Designing a minibinder for a YhbY-family RNA-binding protein

The chemical problem at this site was how to cover greasy side chains that lay among positively charged ones. The target, a YhbY-family RNA-binding protein from Amygdalobacter, presented isoleucines on a helix and a neighboring strand, with lysines and arginines around them. A binder had to bury the nonpolar surface while leaving the polar groups either a partner or access to water. All structures and outcomes here came from computation, so every statement about binding is a prediction and none is a measurement.

Target sequence: MTSKQRAFLIKLSHTLQANCQIGKAGLVEGNLQQLDAMLDKTELVKANVLPTFDTDLRDLANEIAKDIKAEVVIVIGRKIVFYRHSKELAKKGKALVLPR

Starting binder, 74 residues: MNQDALDDAMWPAFVELLEAIEKGKIRTEKELRKQVRKKVRYYAELVVEDPELREKLIKKFSKEHTADLLEFLQ

In silico complex, binder last:
């Protein structure tokens, strides 16, 4: 992901609602499955890390991104934005077009 | 929650800083560090009531977001 692409995604993401919650249980299959499905539908997901999950959020973001094969766009506070190209959306002509 | 409110406020603040870099209004790491801290403090003082937590978050967010924005100075 280039810096130009990241800037584009950050600007798209700042008004997103955090519709995915990550807690200690969020490292189990169920929460990863939810995040995976949301990325297939929208390509860009803002997640909230619950305050009871005391961990390094940038390390957590990178670990999750690796597990679901997504990119970390930005970490601000306890919110993480993920991006993943969706073949499903691409087939419908609805995939995000990232700047070069 | 006080942190959730700061998180929400920091999203538009981050975009404003990014746009300032793109417009050439922030051109050096020193300028960026100063502007990031100013933005973070402004919002932290509005939404974080506990002074000890407030200063901790200002230090953390300022350091992290200066680092996040450095790639855009180029």
């Amino acid at each position: 992901m280039t810096s130009k692409q990241r800037a584009f995604l950050i600007k798209l993401s700042h008004t997103l609602q955090a519709n995915c919650q990550i807690g200690k249980a969020g490292l189990v299959e169920g929460n990863l499955q939810q995040l995976d499905a949301m990325l297939d539908k929208t390509e860009l997901v803002k997640a909230n890390v619950l305050p009871t999950f005391d961990t390094d959020l940038r390390d957590l973001a990178n670990e999750i991104a690796k597990d679901i094969k997504a990119e970390v766009v930005i970490v601000i506070g306890r919110k993480i934005v993920f991006y993943r190209h969706s073949k499903e959306l691409a087939k419908k002509g609805k995939a995000l077009v990232l700047p070069r | 929650m006080n942190q959730d409110a700061l998180d929400d406020a920091m999203w538009p603040a981050f975009v404003e800083l990014l746009e300032a870099i793109e417009k050439g209004k922030i051109r050096t790491e020193k300028e960026l560090r100063k502007q990031v801290r100013k933005k973070v403090r402004y919002y932290a003082e509005l939404v974080v009531e506990d002074p000890e937590l407030r200063e901790k978050l200002i230090k953390k967010f300022s350091k992290e977001h200066t680092a996040d924005l450095l790639e855009f100075l180029q």

The starting model met the target with its first and third helices. Binder W11, F14, L18 and F72 lay against a surface that included target A7, I10, I74 and I76, while acidic binder residues paired with target R6, K11, R58 and K79. Each candidate carried a replacement in the binder and was compared with the template, meaning the best design up to that point.

V15E ranked lower than the starting template. Binder V15, on the first helix, had rested against target K11 and H14. Glutamate kept touching H14 and formed a hydrogen bond to it, and binder P12 also met H14, but the contact with K11 disappeared. The new bond may have been too little to repay the loss of a compact nonpolar side chain.

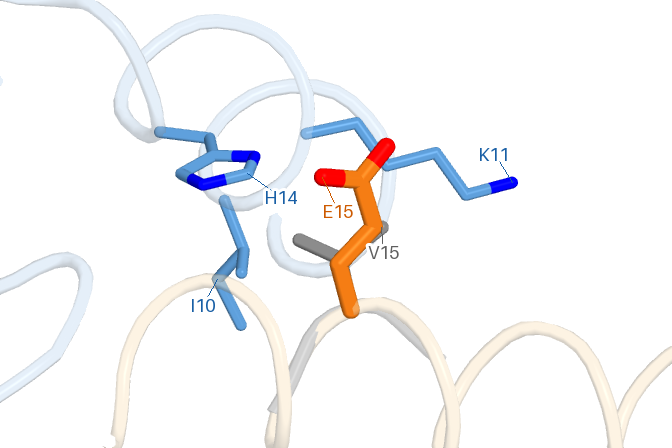
V15E is shown near target I10, K11 and H14, with the old side chain in gray, the new one in orange and the target's residues in blue. The close-ups each come from a single predicted structure, whose polar contacts are dashed; the discussion ignores those that don't recur across predictions.

Y42F left the ranking about where it was. Position 42 lay on the binder's second helix, and neither ring made a lasting contact with the target. The tyrosine hydroxyl apparently had no job at the interface, and the template was retained.

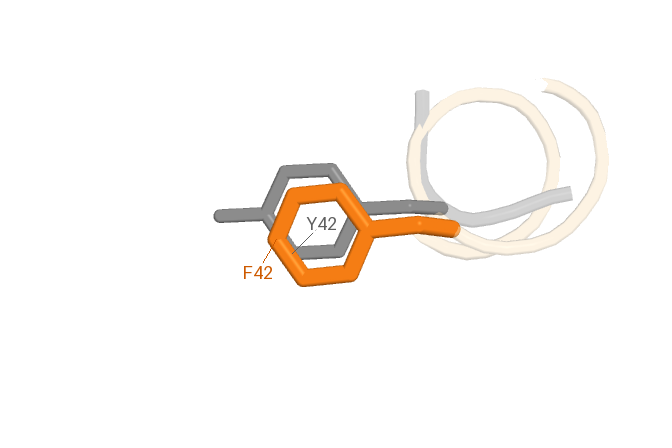
Y42F is shown with no target residue near enough to be drawn.

The calculation was indifferent to D7E as well. Aspartate on the binder's first helix had lain against target G77 and hydrogen-bonded to the backbone of target R78. Glutamate did the same, suggesting that this loop could accommodate either length of acidic side chain. D7 stayed.

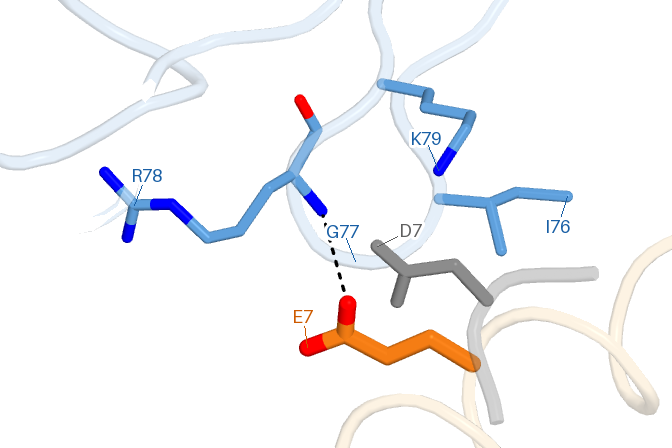
D7E is shown beside target I76, G77, R78 and K79.

L18Y was strongly disfavored by the calculation. Binder L18 had reached from the first helix to target A7, I10 and K11. Tyrosine still met A7 and K11 but missed I10, and binder D68 lost touch with target I74. A long, flat ring probably could not settle where the branched leucine had fitted.

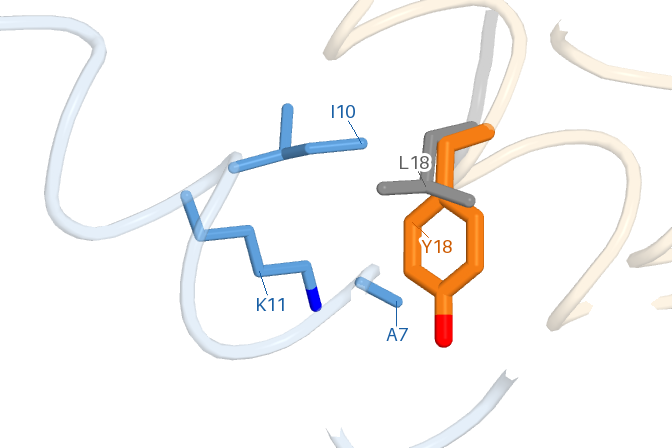
L18Y is shown against target A7, I10 and K11.

E19Q ranked about level with the template and was not adopted. Glutamate at this first-helix position only grazed target K11, as did glutamine. Removing a charge so loosely associated with the lysine appeared to cost little.

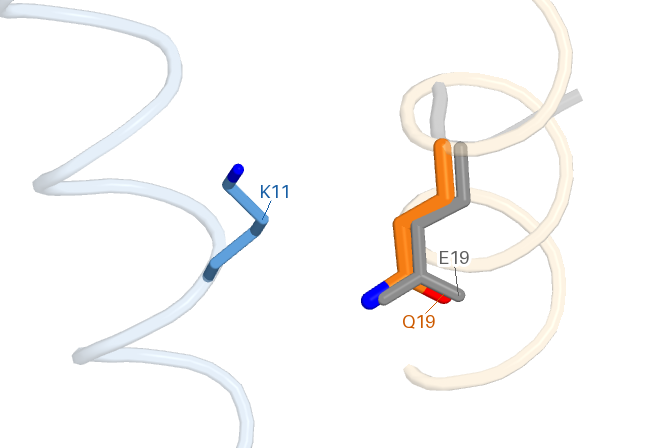
E19Q is shown near target K11.

L18A was expected to hurt binding severely. Where leucine had covered target A7, I10 and K11, alanine offered only a methyl group, and the complex could not be modelled with confidence. There were therefore no reliable new contacts to read, although a loss of nonpolar packing was a plausible cause.

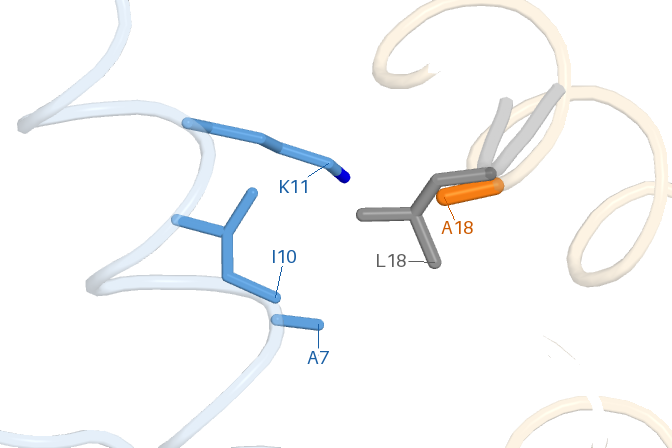
L18A, laid onto the earlier design's pose, is shown with target A7, I10 and K11.

F72P ranked far lower. Near the end of the binder's third helix, phenylalanine had spread across target S3, R6, A7 and I10, whereas proline merely brushed S3. Proline both removes the aromatic surface and lacks the backbone NH used in helical hydrogen bonding, and this candidate could not separate those effects.

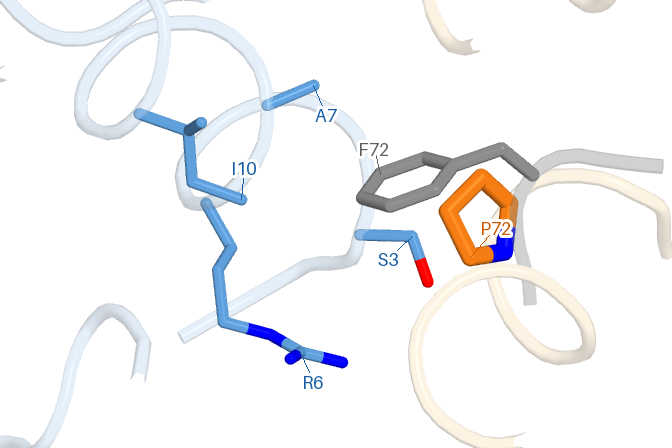
F72P is shown facing target S3, R6, A7 and I10.

With L18V, the design ranked lower, though the drop was smaller than with tyrosine or alanine. Valine held on to target A7 but lost I10 and K11, while binder E19 came into contact with K11. Valine is nonpolar like leucine but one carbon shorter, so reach seemed to matter along with greasiness.

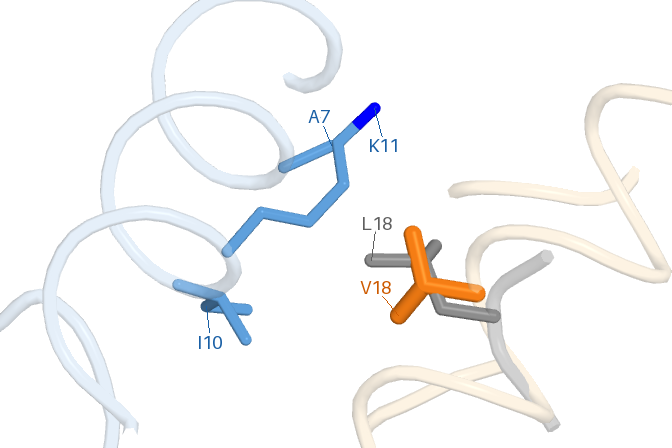
L18V is shown next to target A7, I10 and K11.

The calculation heavily disfavored D68F. Aspartate on the binder's third helix had formed a salt bridge with target R58 and touched target I74. Phenylalanine kept the I74 contact but could not pair with the arginine, and the salt bridge from binder E64 to R58 vanished too. A bulky ring may have been a poor match for this partly polar spot.

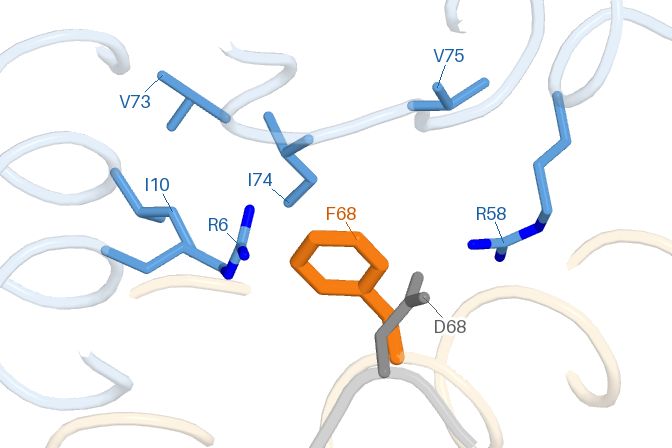
D68F is shown among target R6, I10, R58, V73, I74 and V75.

E22Q was expected to make little difference. The salt bridge from the binder's first helix to target K11 became a hydrogen bond to the same lysine. A neutral polar partner seemed to serve about as well as a charged one, as often happens where water weakens charge pairs. The template kept E22.

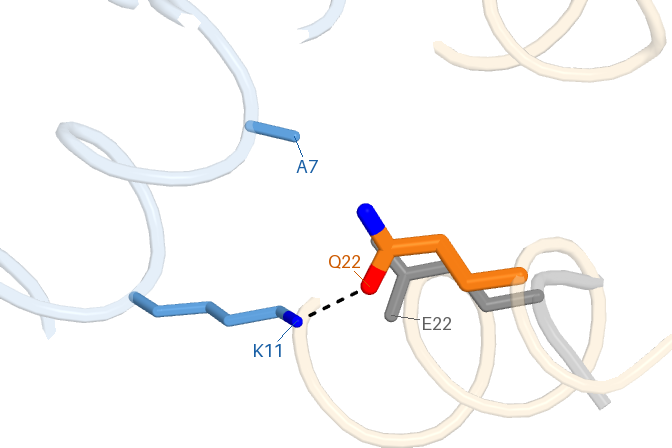
E22Q is shown with target A7 and K11.

L18N fell far below the template in rank. Asparagine gave up leucine's contacts with target I10 and K11 and scarcely reached A7. Binder P12 gained a contact with target H14, but binder V15 lost its own, and binder F72 parted from target I10. Asparagine resembles leucine in outline, so its polarity was a likely problem. Tyrosine, valine and asparagine had all missed I10, which suggested that covering it was central to leucine's role.

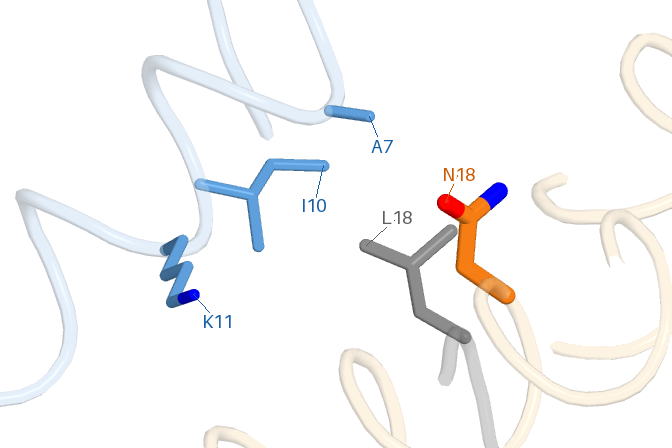
L18N is shown opposite target A7, I10 and K11.

D68Q was strongly favored by the calculation and became the new template. Glutamine gave up aspartate's salt bridge to target R58 and its contact with I74, and instead hydrogen-bonded to the backbone of target V75. An exposed strand backbone offers polar groups in fixed positions, and the longer, neutral amide plausibly suited them.

The changes extended beyond position 68. Binder D4 replaced D8 as the salt-bridge partner of target K79, binder D7 came against that lysine, and binder E64 lost its bridge to R58. The predicted gain could therefore have owed something to a wider adjustment of the interface. Since both bridges to R58 had also gone in D68F, their loss alone was unlikely to explain that earlier result.

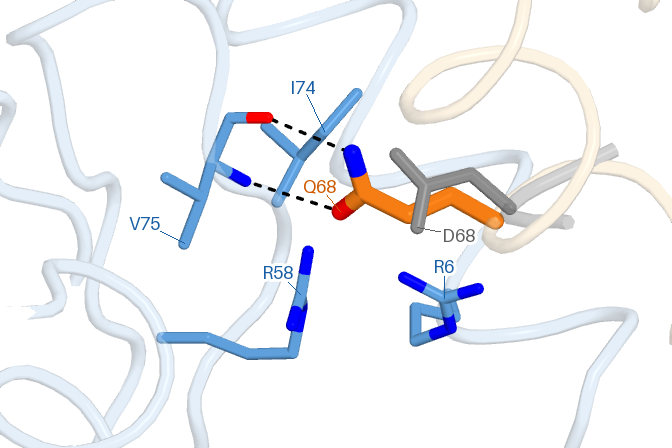
D68Q is shown with target R6, R58, I74 and V75.

F14I ranked far lower than the new template. Phenylalanine on the binder's first helix had spanned target I10, I74 and I76, linking the target's helix and strand, but isoleucine reached only I76. Target K79 switched back to binder D8 and lost D4 and D7. Added contacts from binder V15 to target K11 and from binder Q68 to target V75 did not compensate. The breadth of the ring was probably what this patch required.

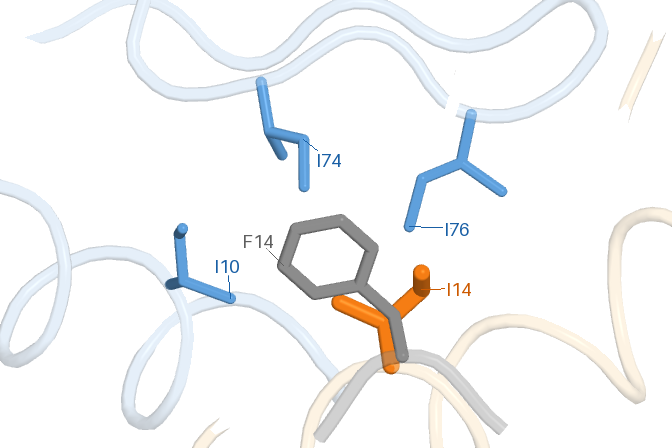
F14I is shown over target I10, I74 and I76.

F72A was expected to hurt greatly. Alanine retained none of the ring's steady contacts with target S3, R6, A7 and I10. Because alanine is comfortable in a helix, this result suggested that losing the ring was costly in itself, and that the proline result needed no appeal to backbone strain.

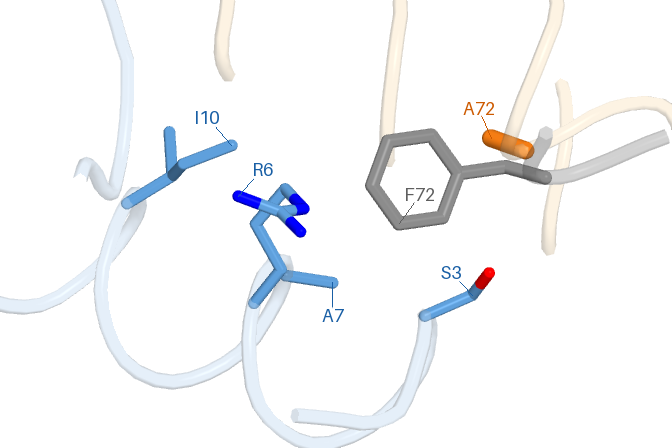
F72A is shown across from target S3, R6, A7 and I10.

Q68V was disfavored by a wide margin. Valine touched target I74 but had no side-chain group able to hydrogen-bond to the V75 backbone. Binder Q3 left target R78, and target K79 exchanged binder D4 and D7 for D8 and W11, while binder E19 met target K11. As with phenylalanine, nonpolar contact with I74 seemed a poor substitute for a polar interaction.

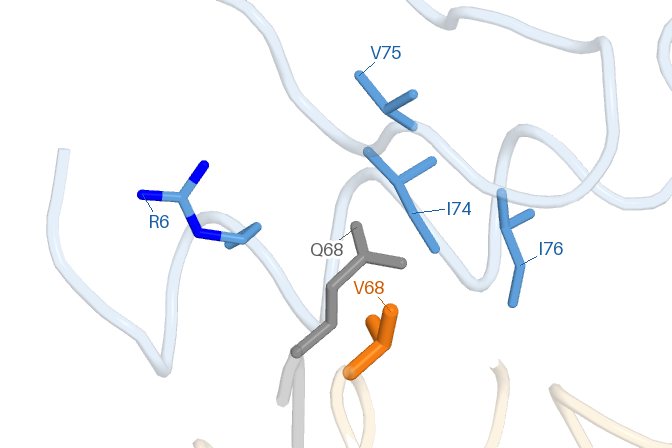
Q68V is shown alongside target R6, I74, V75 and I76.

Q68K ranked lower than the template. Lysine preserved the hydrogen bond to the target V75 backbone, so that bond alone did not account for glutamine's advantage. A positive charge near target R6 and R58 may have been unwelcome. Elsewhere, binder Q3 lost its contact with target R78 and D7 its bond to that residue's backbone. Target K79 again traded binder D4 for D8, and binder V15 and E19 met target K11.

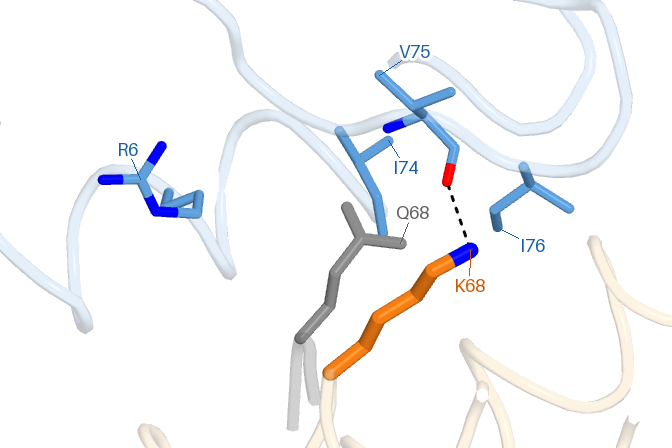
Q68K is shown near target R6, I74, V75 and I76.

The calculation also disfavored Q68P. Proline lay against target I74 and lost the bond to V75. Binder Q3, D4 and D7 lost contacts with target R78, K79 and G77, respectively, while binder W11, V15 and E64 gained contacts with target K79, K11 and G77. The missing hydrogen bond was a plausible cost, but the contacts did not explain why proline fared less badly than valine.

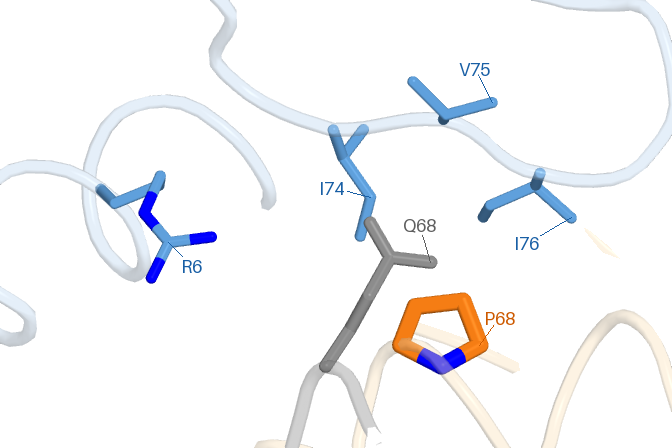
Q68P is shown beside target R6, I74, V75 and I76.

P12T was expected to help, and it was carried forward. Proline on the binder's first helix had made only glancing contact with target H14. Threonine lay against the histidine and hydrogen-bonded to it, and neighboring binder W11 gained a contact with target K79. A small side chain bearing both a hydroxyl and a methyl group plausibly suited the polar ring, and removing proline may also have eased the helix. Unlike V15E, this replacement bonded to H14 while leaving the valine in place.

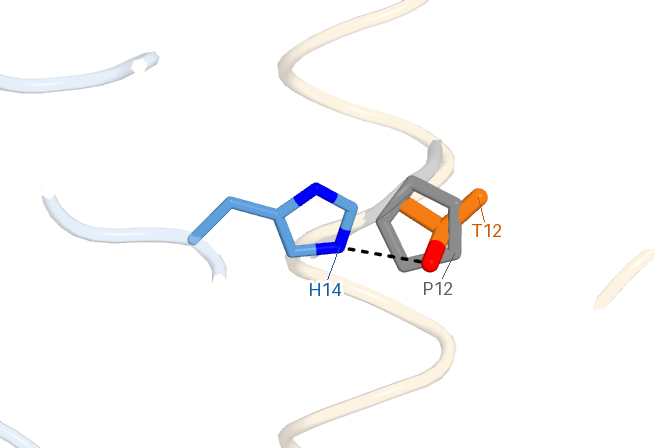
P12T is shown with target H14.

The best design overall was P12T/D68Q, which ranked far higher than the start and had a confidently predicted interface. In its model, binder Q68 hydrogen-bonded to target R58 as well as to the V75 backbone.

Final binder: MNQDALDDAMWTAFVELLEAIEKGKIRTEKELRKQVRKKVRYYAELVVEDPELREKLIKKFSKEHTAQLLEFLQ

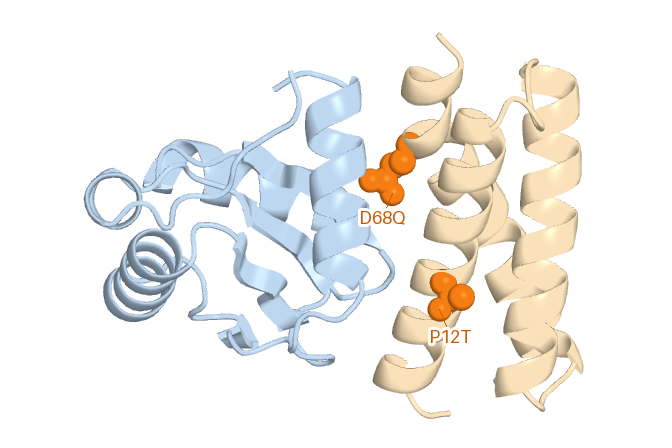
The whole final complex is shown with the target in pale blue, the binder in pale orange and the side chains that differ from the start as orange spheres.

The predictions favored a binder that covered the target's nonpolar patch with closely fitted side chains: phenylalanine at 14 across target I10, I74 and I76, leucine at 18 on target A7, I10 and K11, and phenylalanine at 72 along the target's first helix. Binder W11 made broad contact from target H14 to I74, I76 and V81, although no candidate tested it. Around this core, the calculation preferred neutral polar partners, with glutamine at 68 for the target V75 backbone and threonine at 12 for target H14, next to valine at 15.

Acidic binder residues still paired with target R6, K11 and K79, but the charge at 22 appeared dispensable, and conservative replacements at 7, 19 and 42 made little predicted difference. The changes to avoid, by these predictions, were shrinking the rings at 14 and 72, making 18 shorter, bulkier or polar, putting glutamate at 15, and placing a nonpolar or positively charged side chain at 68.